The target was a cupredoxin domain-containing protein from Roseobacteraceae.

Target sequence: MRKLTDTINRRVFGALLGAKLGVLATGASAYTRSLNQRSQAHTVTIKRFRFVPEHLEIKVGDIVEWVNEDNAPHTATEDNVVWDTGNLEKSEWAQIEFKEAATYNYICAYHPHMKGTLTVLA

Starting minibinder sequence: GFKVIKYKPEYTEEEKEYNRLMREAHIEVPKKVKKMGSKEDAEEFPEKYDRIFERLNENDDIKEVIKELRKHIKKLKQ

This is the structural model for those sequences.
């Protein structure tokens, strides 16, 4: 099993620490400091009962991080539940690496009116 | 196939109670209201109280926030 923490950890861990310390304020800047990174990390912020951005396009090998900025608990749950962040309390996050090209629709399982899309390009 | 990596801090007991009350307000109470046939109230509950939660979120006194949340949840269950 490839250790996600070894290959991605230097780039993703820095982004994660920045996001947590600045209440996610520095997460994006930490991601951009990795000049040689070919796989990218993307942040979907959950706030005001919306996924931001609602529509995200990434490349195979990229990581998506869902970060809950609402007081309410949320999930990001793919429509057929092929992936699911699980419950995210305020300030919690989850990361998923996407290794295959696909298009996914997802919701918050608690608030089904909250919808997002994720397109993974080859 | 999908590996999910999650972050959850170690919560204090007060933060655990805060999280429990938020789950009750946003998950459990809406389920009970929906079961009783008040669909509109169940679907609008999180948005209706969003301003209250935002005000409480800016309050550093977590004990006062927990106290306020308990009052609001008790009122909603009546």
């Amino acid at each position: 099993m490839r250790k996600l923490t070894d290959t991605i950890n230097r780039r993703v861990f820095g982004a994660l620490l920045g996001a947590k310390l600045g209440v996610l304020a520095t997460g994006a800047s930490a991601y951009t400091r990795s000049l040689n990174q070919r796989s990218q990390a993307h942040t979907v912020t959950i706030k005001r009962f919306r996924f931001v951005p609602e529509h995200l396009e990434i490349k195979v090998g990229d990581i998506v991080e869902w970060v809950n900025e609402d007081n309410a608990p949320h999930t990001a749950t793919e429509d057929n539940v092929v992936w699911d962040t699980g419950n995210l309390e305020k300030s919690e996050w989850a990361q998923i690496e996407f290794k295959e090209a696909a298009t996914y629709n997802y919701i918050c399982a608690y608030h089904p009116h909250m919808k997002g899309t994720l397109t993974v390009l080859a | 196939g999908f590996k999910v990596i999650k972050y959850k801090p170690e919560y204090t007991e007060e933060e655990k109670e805060y999280n429990r009350l938020m789950r009750e307000a946003h998950i459990e109470v809406p389920k009970k209201v929906k079961k009783m046939g008040s669909k509109e109230d169940a679907e609008e509950f999180p948005e209706k109280y969003d301003r209250i939660f935002e005000r409480l979120n800016e309050n550093d006194d977590i004990k006062e926030v927990i106290k306020e949340l308990r009052k609001h949840i008790k009122k909603l269950k009546q």

All structures and binding effects described here, however plausible, were computed rather than measured.

The binder bearing Tyr7→Ser and Lys8→Gln was predicted to engage the target about as tightly as the starting design, which remained the template (the best design so far). Ser7, on the binder's strand, kept the backbone hydrogen bond and packing with target Trp93, whereas Gln8, in the following loop, left target Glu92. The pose shifted, and binder Ile5 and Pro9 picked up contacts with Trp93 and Glu92, respectively, perhaps compensating.

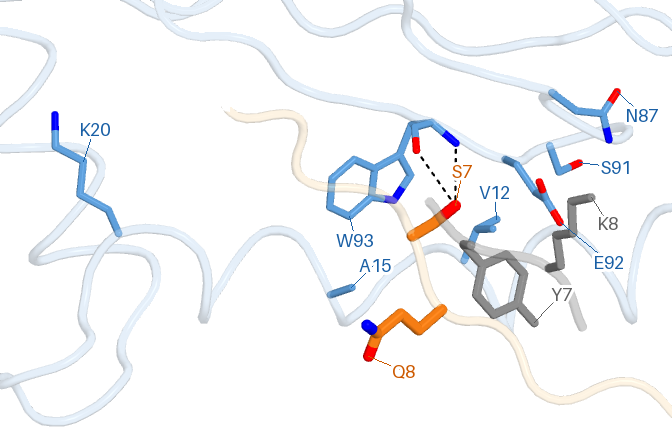
Tyr7→Ser and Lys8→Gln near target Glu92 and Trp93, with old side chains in gray, new ones in orange and target residues in blue. These views use one predicted model apiece and draw its polar contacts as dashes; some don't hold up in repeat predictions, and the text doesn't count them.

Arg23→Pro with Ile27→Leu, both in helix 1, rendered the binder less potent than the template in the model. Arg23 had formed a salt bridge with target Glu89, but proline retained only a contact with target Pro73. Leu27 lost the packing of isoleucine against target Pro73 and Tyr110. Either loss could have been responsible, as could the tendency of proline to distort helices.

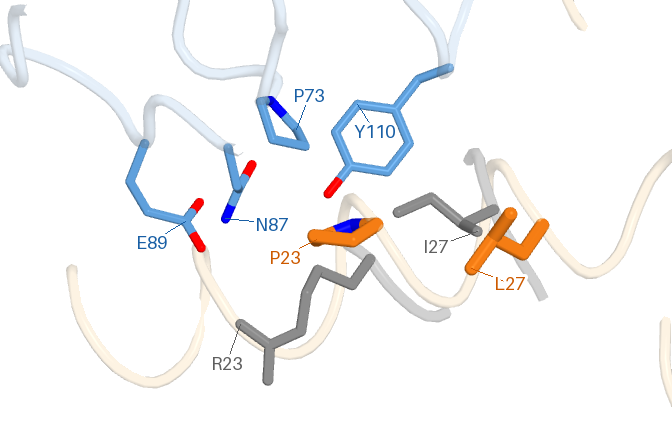
Arg23→Pro and Ile27→Leu with target Pro73, Asn87, Glu89 and Tyr110.

The next mutation, Phe2→Gln, tended to worsen predicted binding. In the binder's N-terminal loop, Phe2 had rested against a hydrophobic patch formed by target Val82, Trp83, Ile96, Phe98 and Tyr104. Glutamine reached only Trp83 and Ile96, suggesting that this patch was better covered by a large nonpolar ring than by a polar amide.

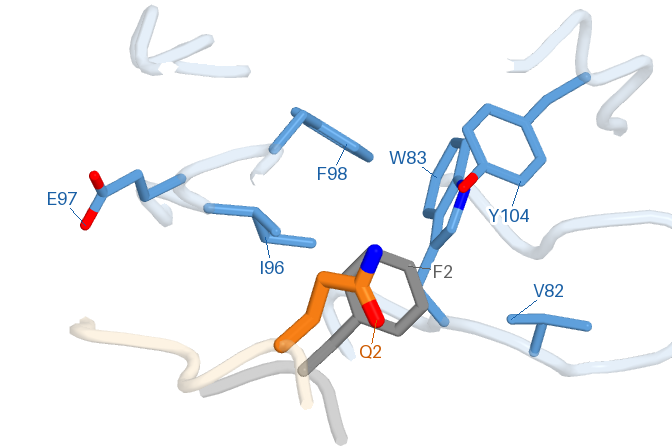
Phe2→Gln with target Val82, Trp83, Ile96, Phe98 and Tyr104.

For Val4→Ala with Asn57→Trp, the computed effect on binding was negative relative to the template. Ala4, in the N-terminal loop, still touched target Ile96, though with less nonpolar surface to offer. Trp57, in helix 2, kept the contact with target Asn71 and added a hydrogen bond to it, while binder Ile27 lost target Tyr110. The cost could not be assigned to either mutation.

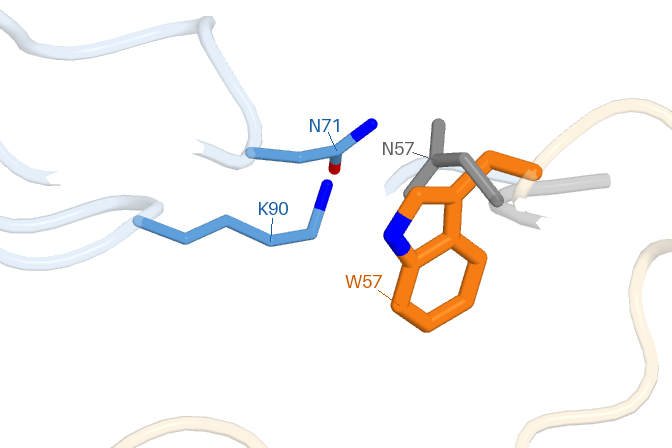
Asn57→Trp with target Asn71 and Lys90.

The design carrying Phe53→Met was expected to hold the target less tightly than the template. This helix 2 side chain switched from target Asn71 to target Phe49, and binder Ile27 again lost Tyr110. The flat, rigid ring may have supported helix 2 against the Asn71 loop better than flexible methionine did.

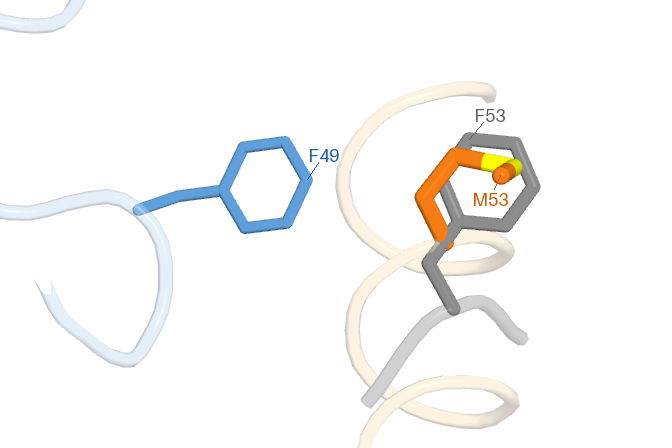
Phe53→Met with target Phe49, the template being laid onto the new pose.

Lys8→Arg with Asn57→Phe left the predicted potency about equal to that of the template. Arg8 added a salt bridge to the existing contact with target Glu92, whereas Phe57 lost Asn71 and found no lasting partner. A gain and a loss may have cancelled, or both may have mattered little.

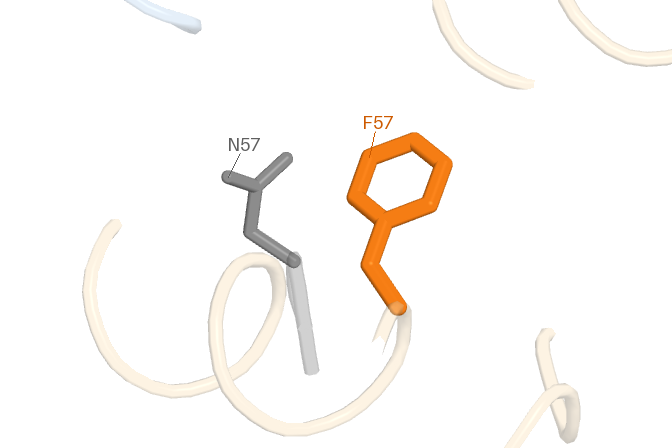
Asn57→Phe, with the template laid onto the new pose and no target residue near enough to draw.

Glu54→Arg together with Ile62→Lys greatly improved modelled binding, and this design became the template. In helix 2, Glu54 had only grazed target Arg48 and Asn71, whereas Arg54 lay against target Phe49, whose ring suits a long side chain with a flat, cationic tip. Binder Asn57 also gained contacts with target Phe49 and Asp70. Position 62, in helix 3, had no persistent target contact before or after. Arg54 therefore seemed the likelier contributor, although neither mutation was tested alone.

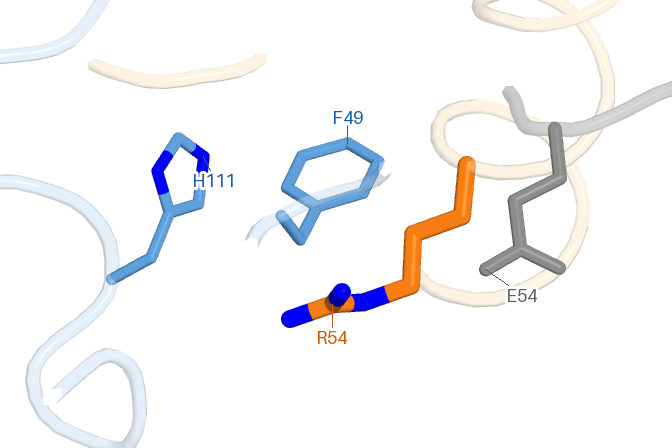
Glu54→Arg with target Phe49 and His111, the previous template being laid onto the new pose.

For His26→Ala, the calculated outcome was unfavorable. From helix 1, His26 had packed against target Phe49, Ala72, Pro73 and His111 and hydrogen-bonded to His111. Alanine touched only Pro73 and Tyr110, and the salt bridge between binder Glu58 and target Arg48 also disappeared. Histidine probably suited this site by both filling space and supplying a polar partner.

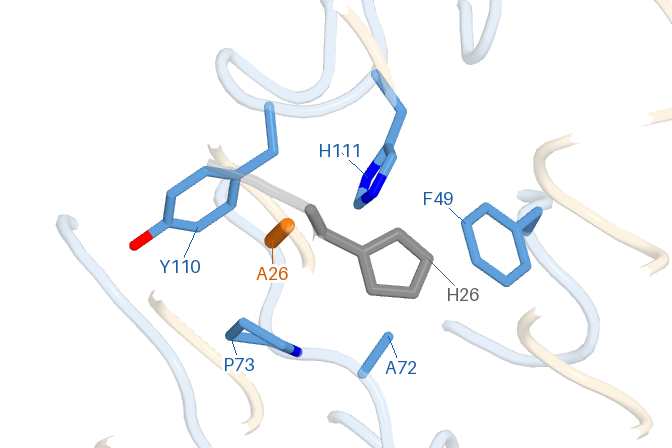
His26→Ala with target Phe49, Ala72, Pro73, Tyr110 and His111.

With Asn19→Met in helix 1, the binder was predicted to engage the target less tightly than the template. Both side chains packed against target Glu89, so the direct contacts did not explain the result. A nonpolar residue may have been a poorer neighbor for the carboxylate, and binder Lys62 also came close to the like-charged target Lys90.

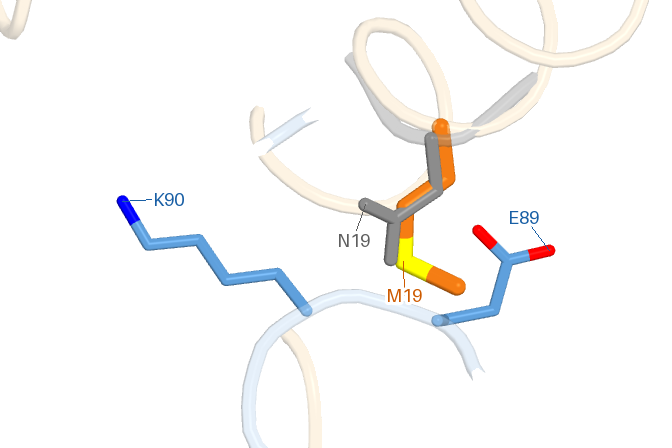
Asn19→Met with target Glu89 and Lys90.

Tyr18→His, also in helix 1, made the binder more potent in the model and was carried into the template. Tyrosine had both packed against and hydrogen-bonded to target Asn71, whereas histidine kept only the packing. The contacts did not account for the gain, though the smaller ring may have fitted more easily beside this loop.

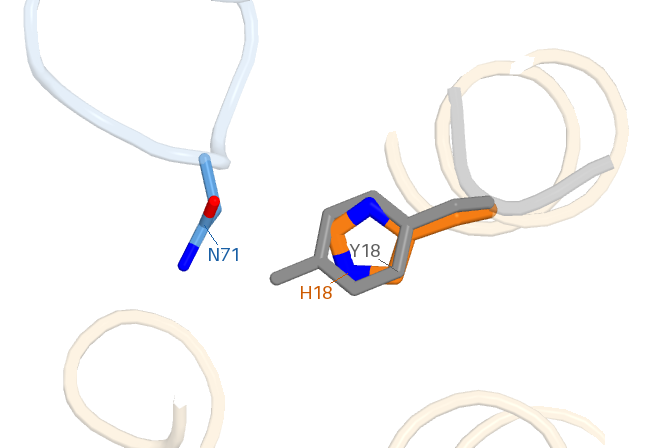
Tyr18→His with target Asn71.

Arg54→Gln tended to leave predicted binding alone, and arginine was retained. Glutamine still packed against target Phe49, and binder Asn57 gained a backbone hydrogen bond with target Asn71. A positive charge thus appeared unnecessary here. Any earlier benefit at this position may have come from reaching Phe49 or from removing the glutamate's negative charge.

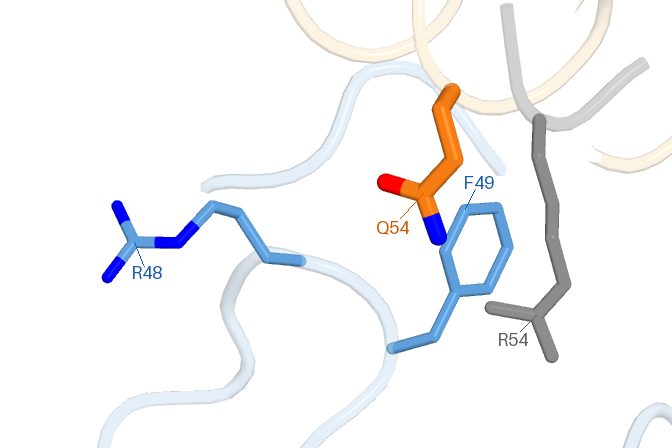
Arg54→Gln with target Arg48 and Phe49.

The computed effect of Tyr7→Glu was essentially flat. Glu7 still packed against target Trp93 but lost the backbone hydrogen bond to it, while binder Ile5 gained a contact with the same tryptophan. Together with the serine variant, this suggested that the strand did not need an aromatic residue at position 7.

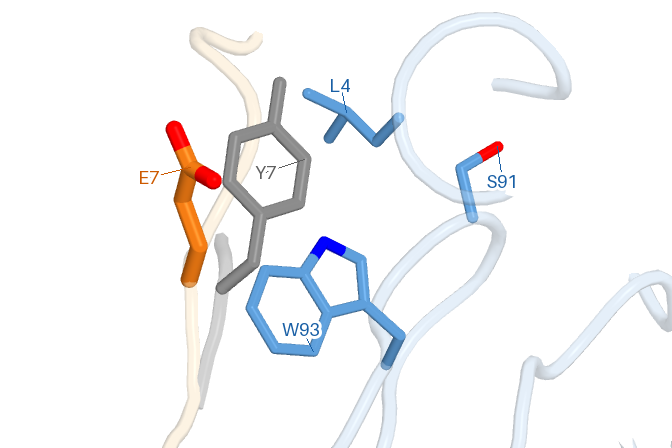
Tyr7→Glu with target Ser91 and Trp93.

The binder bearing Glu58→Arg was modelled as holding the target about as tightly as the template. In helix 2, Glu58 had formed a salt bridge with target Arg48 while lying near the like-charged target Asp70. Arginine removed both interactions and introduced a repulsion with Arg48. With opposite target charges so close together, neither sign may have had a clear advantage.

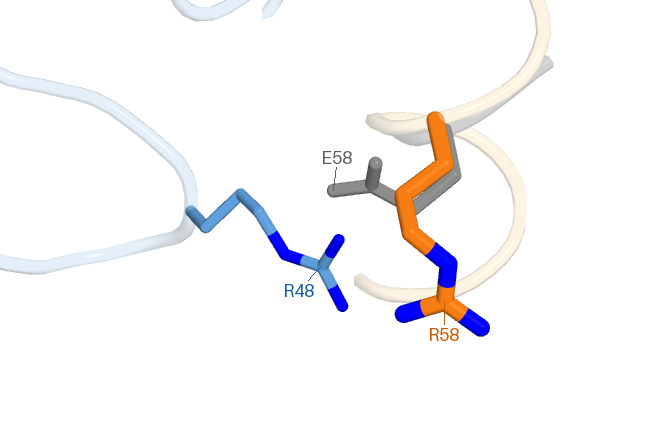
Glu58→Arg with target Arg48.

Lys8→Leu with Arg23→Pro rendered the binder far less potent than the template in the prediction. Leu8 still touched target Glu92, but Pro23 exchanged the Glu89 salt bridge for a contact with target Pro73. Further along helix 1, Met22 lost target Asn71, and His26 lost target Phe49 and Ala72. Proline, common to this design and an earlier unfavorable one, had probably disturbed the helix, although it was never tested alone.

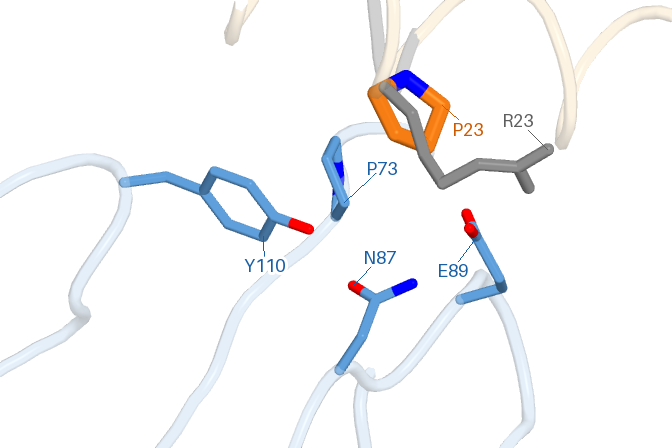
Arg23→Pro with target Pro73, Asn87, Glu89 and Tyr110, the template being laid onto the new pose.

Glu58→Gln worsened modelled binding by a large margin. Gln58 made no sustained contact with the target, binder Arg54 and Asn57 both lost Phe49, and Asn57 lost its hydrogen bond to Asp70. Loss of the Arg48 salt bridge was not a sufficient explanation, since arginine had been tolerated here. The broader rearrangement of helix 2 contacts was a likelier cause, though why glutamine produced it was unclear.

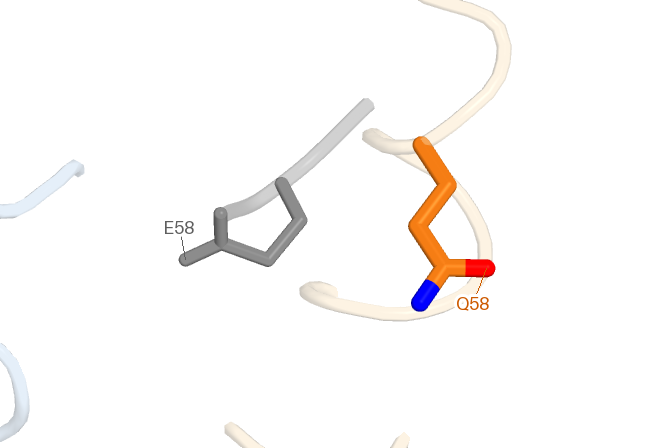
Glu58→Gln, with the template laid onto the new pose and no target residue within drawing range.

For Lys75→Glu, the computed effect on binding was positive, and the mutation was kept. Neither side chain at this helix 3 position made lasting contact with the target. Elsewhere, binder Met22 moved from target Asn71 to Pro73, and Arg23 traded its Glu89 salt bridge for packing against target Asn87 and a hydrogen bond to target Tyr110. The benefit was presumably indirect, and the contacts did not reveal its origin.

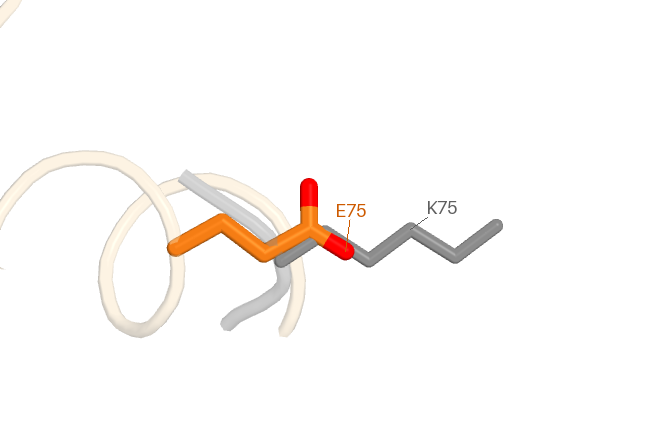
Lys75→Glu, with no target residue near enough to draw.

This last design was the best overall. It carried Tyr18→His, Glu54→Arg, Ile62→Lys and Lys75→Glu, had a confidently modelled interface, and was predicted to bind far better than the starting design.

Final sequence: GFKVIKYKPEYTEEEKEHNRLMREAHIEVPKKVKKMGSKEDAEEFPEKYDRIFRRLNENDDKKEVIKELRKHIKELKQ

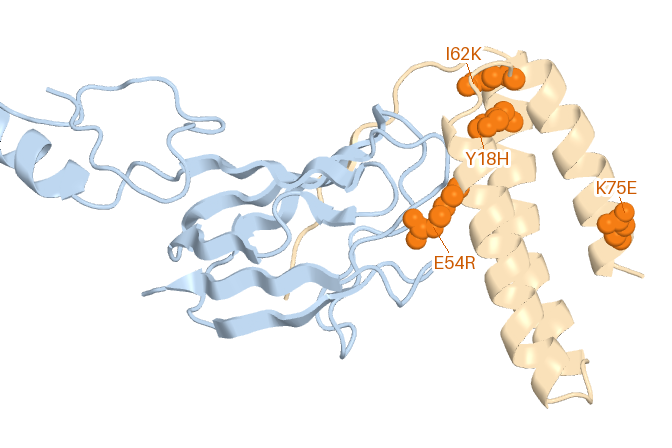
The whole final complex, with the target in pale blue, the binder in pale orange and side chains that differ from the start as orange spheres.

Overall, the predictions favored a binder that paired its strand with target Trp93 and Gln95 and placed a large hydrophobic residue, Phe2, on the patch around target Trp83, Ile96 and Phe98. Binder position 7 tolerated small or acidic side chains. In helix 1, they favored histidine at 26 against target Pro73 and His111, histidine over tyrosine at 18 beside target Asn71, asparagine over methionine at 19 beside target Glu89, and arginine over proline at 23. In helix 2, they favored phenylalanine over methionine at 53 and a long polar side chain, arginine or glutamine, at 54 against target Phe49, with Asn57 hydrogen-bonding to the target's Asp70–Ala72 loop. Away from the interface, Glu75 was preferred, and Lys62 was supported only in combination with Arg54. The changes to avoid, according to these predictions, were a polar residue at 2, truncation of His26, glutamine at 58 and, probably, proline within helix 1.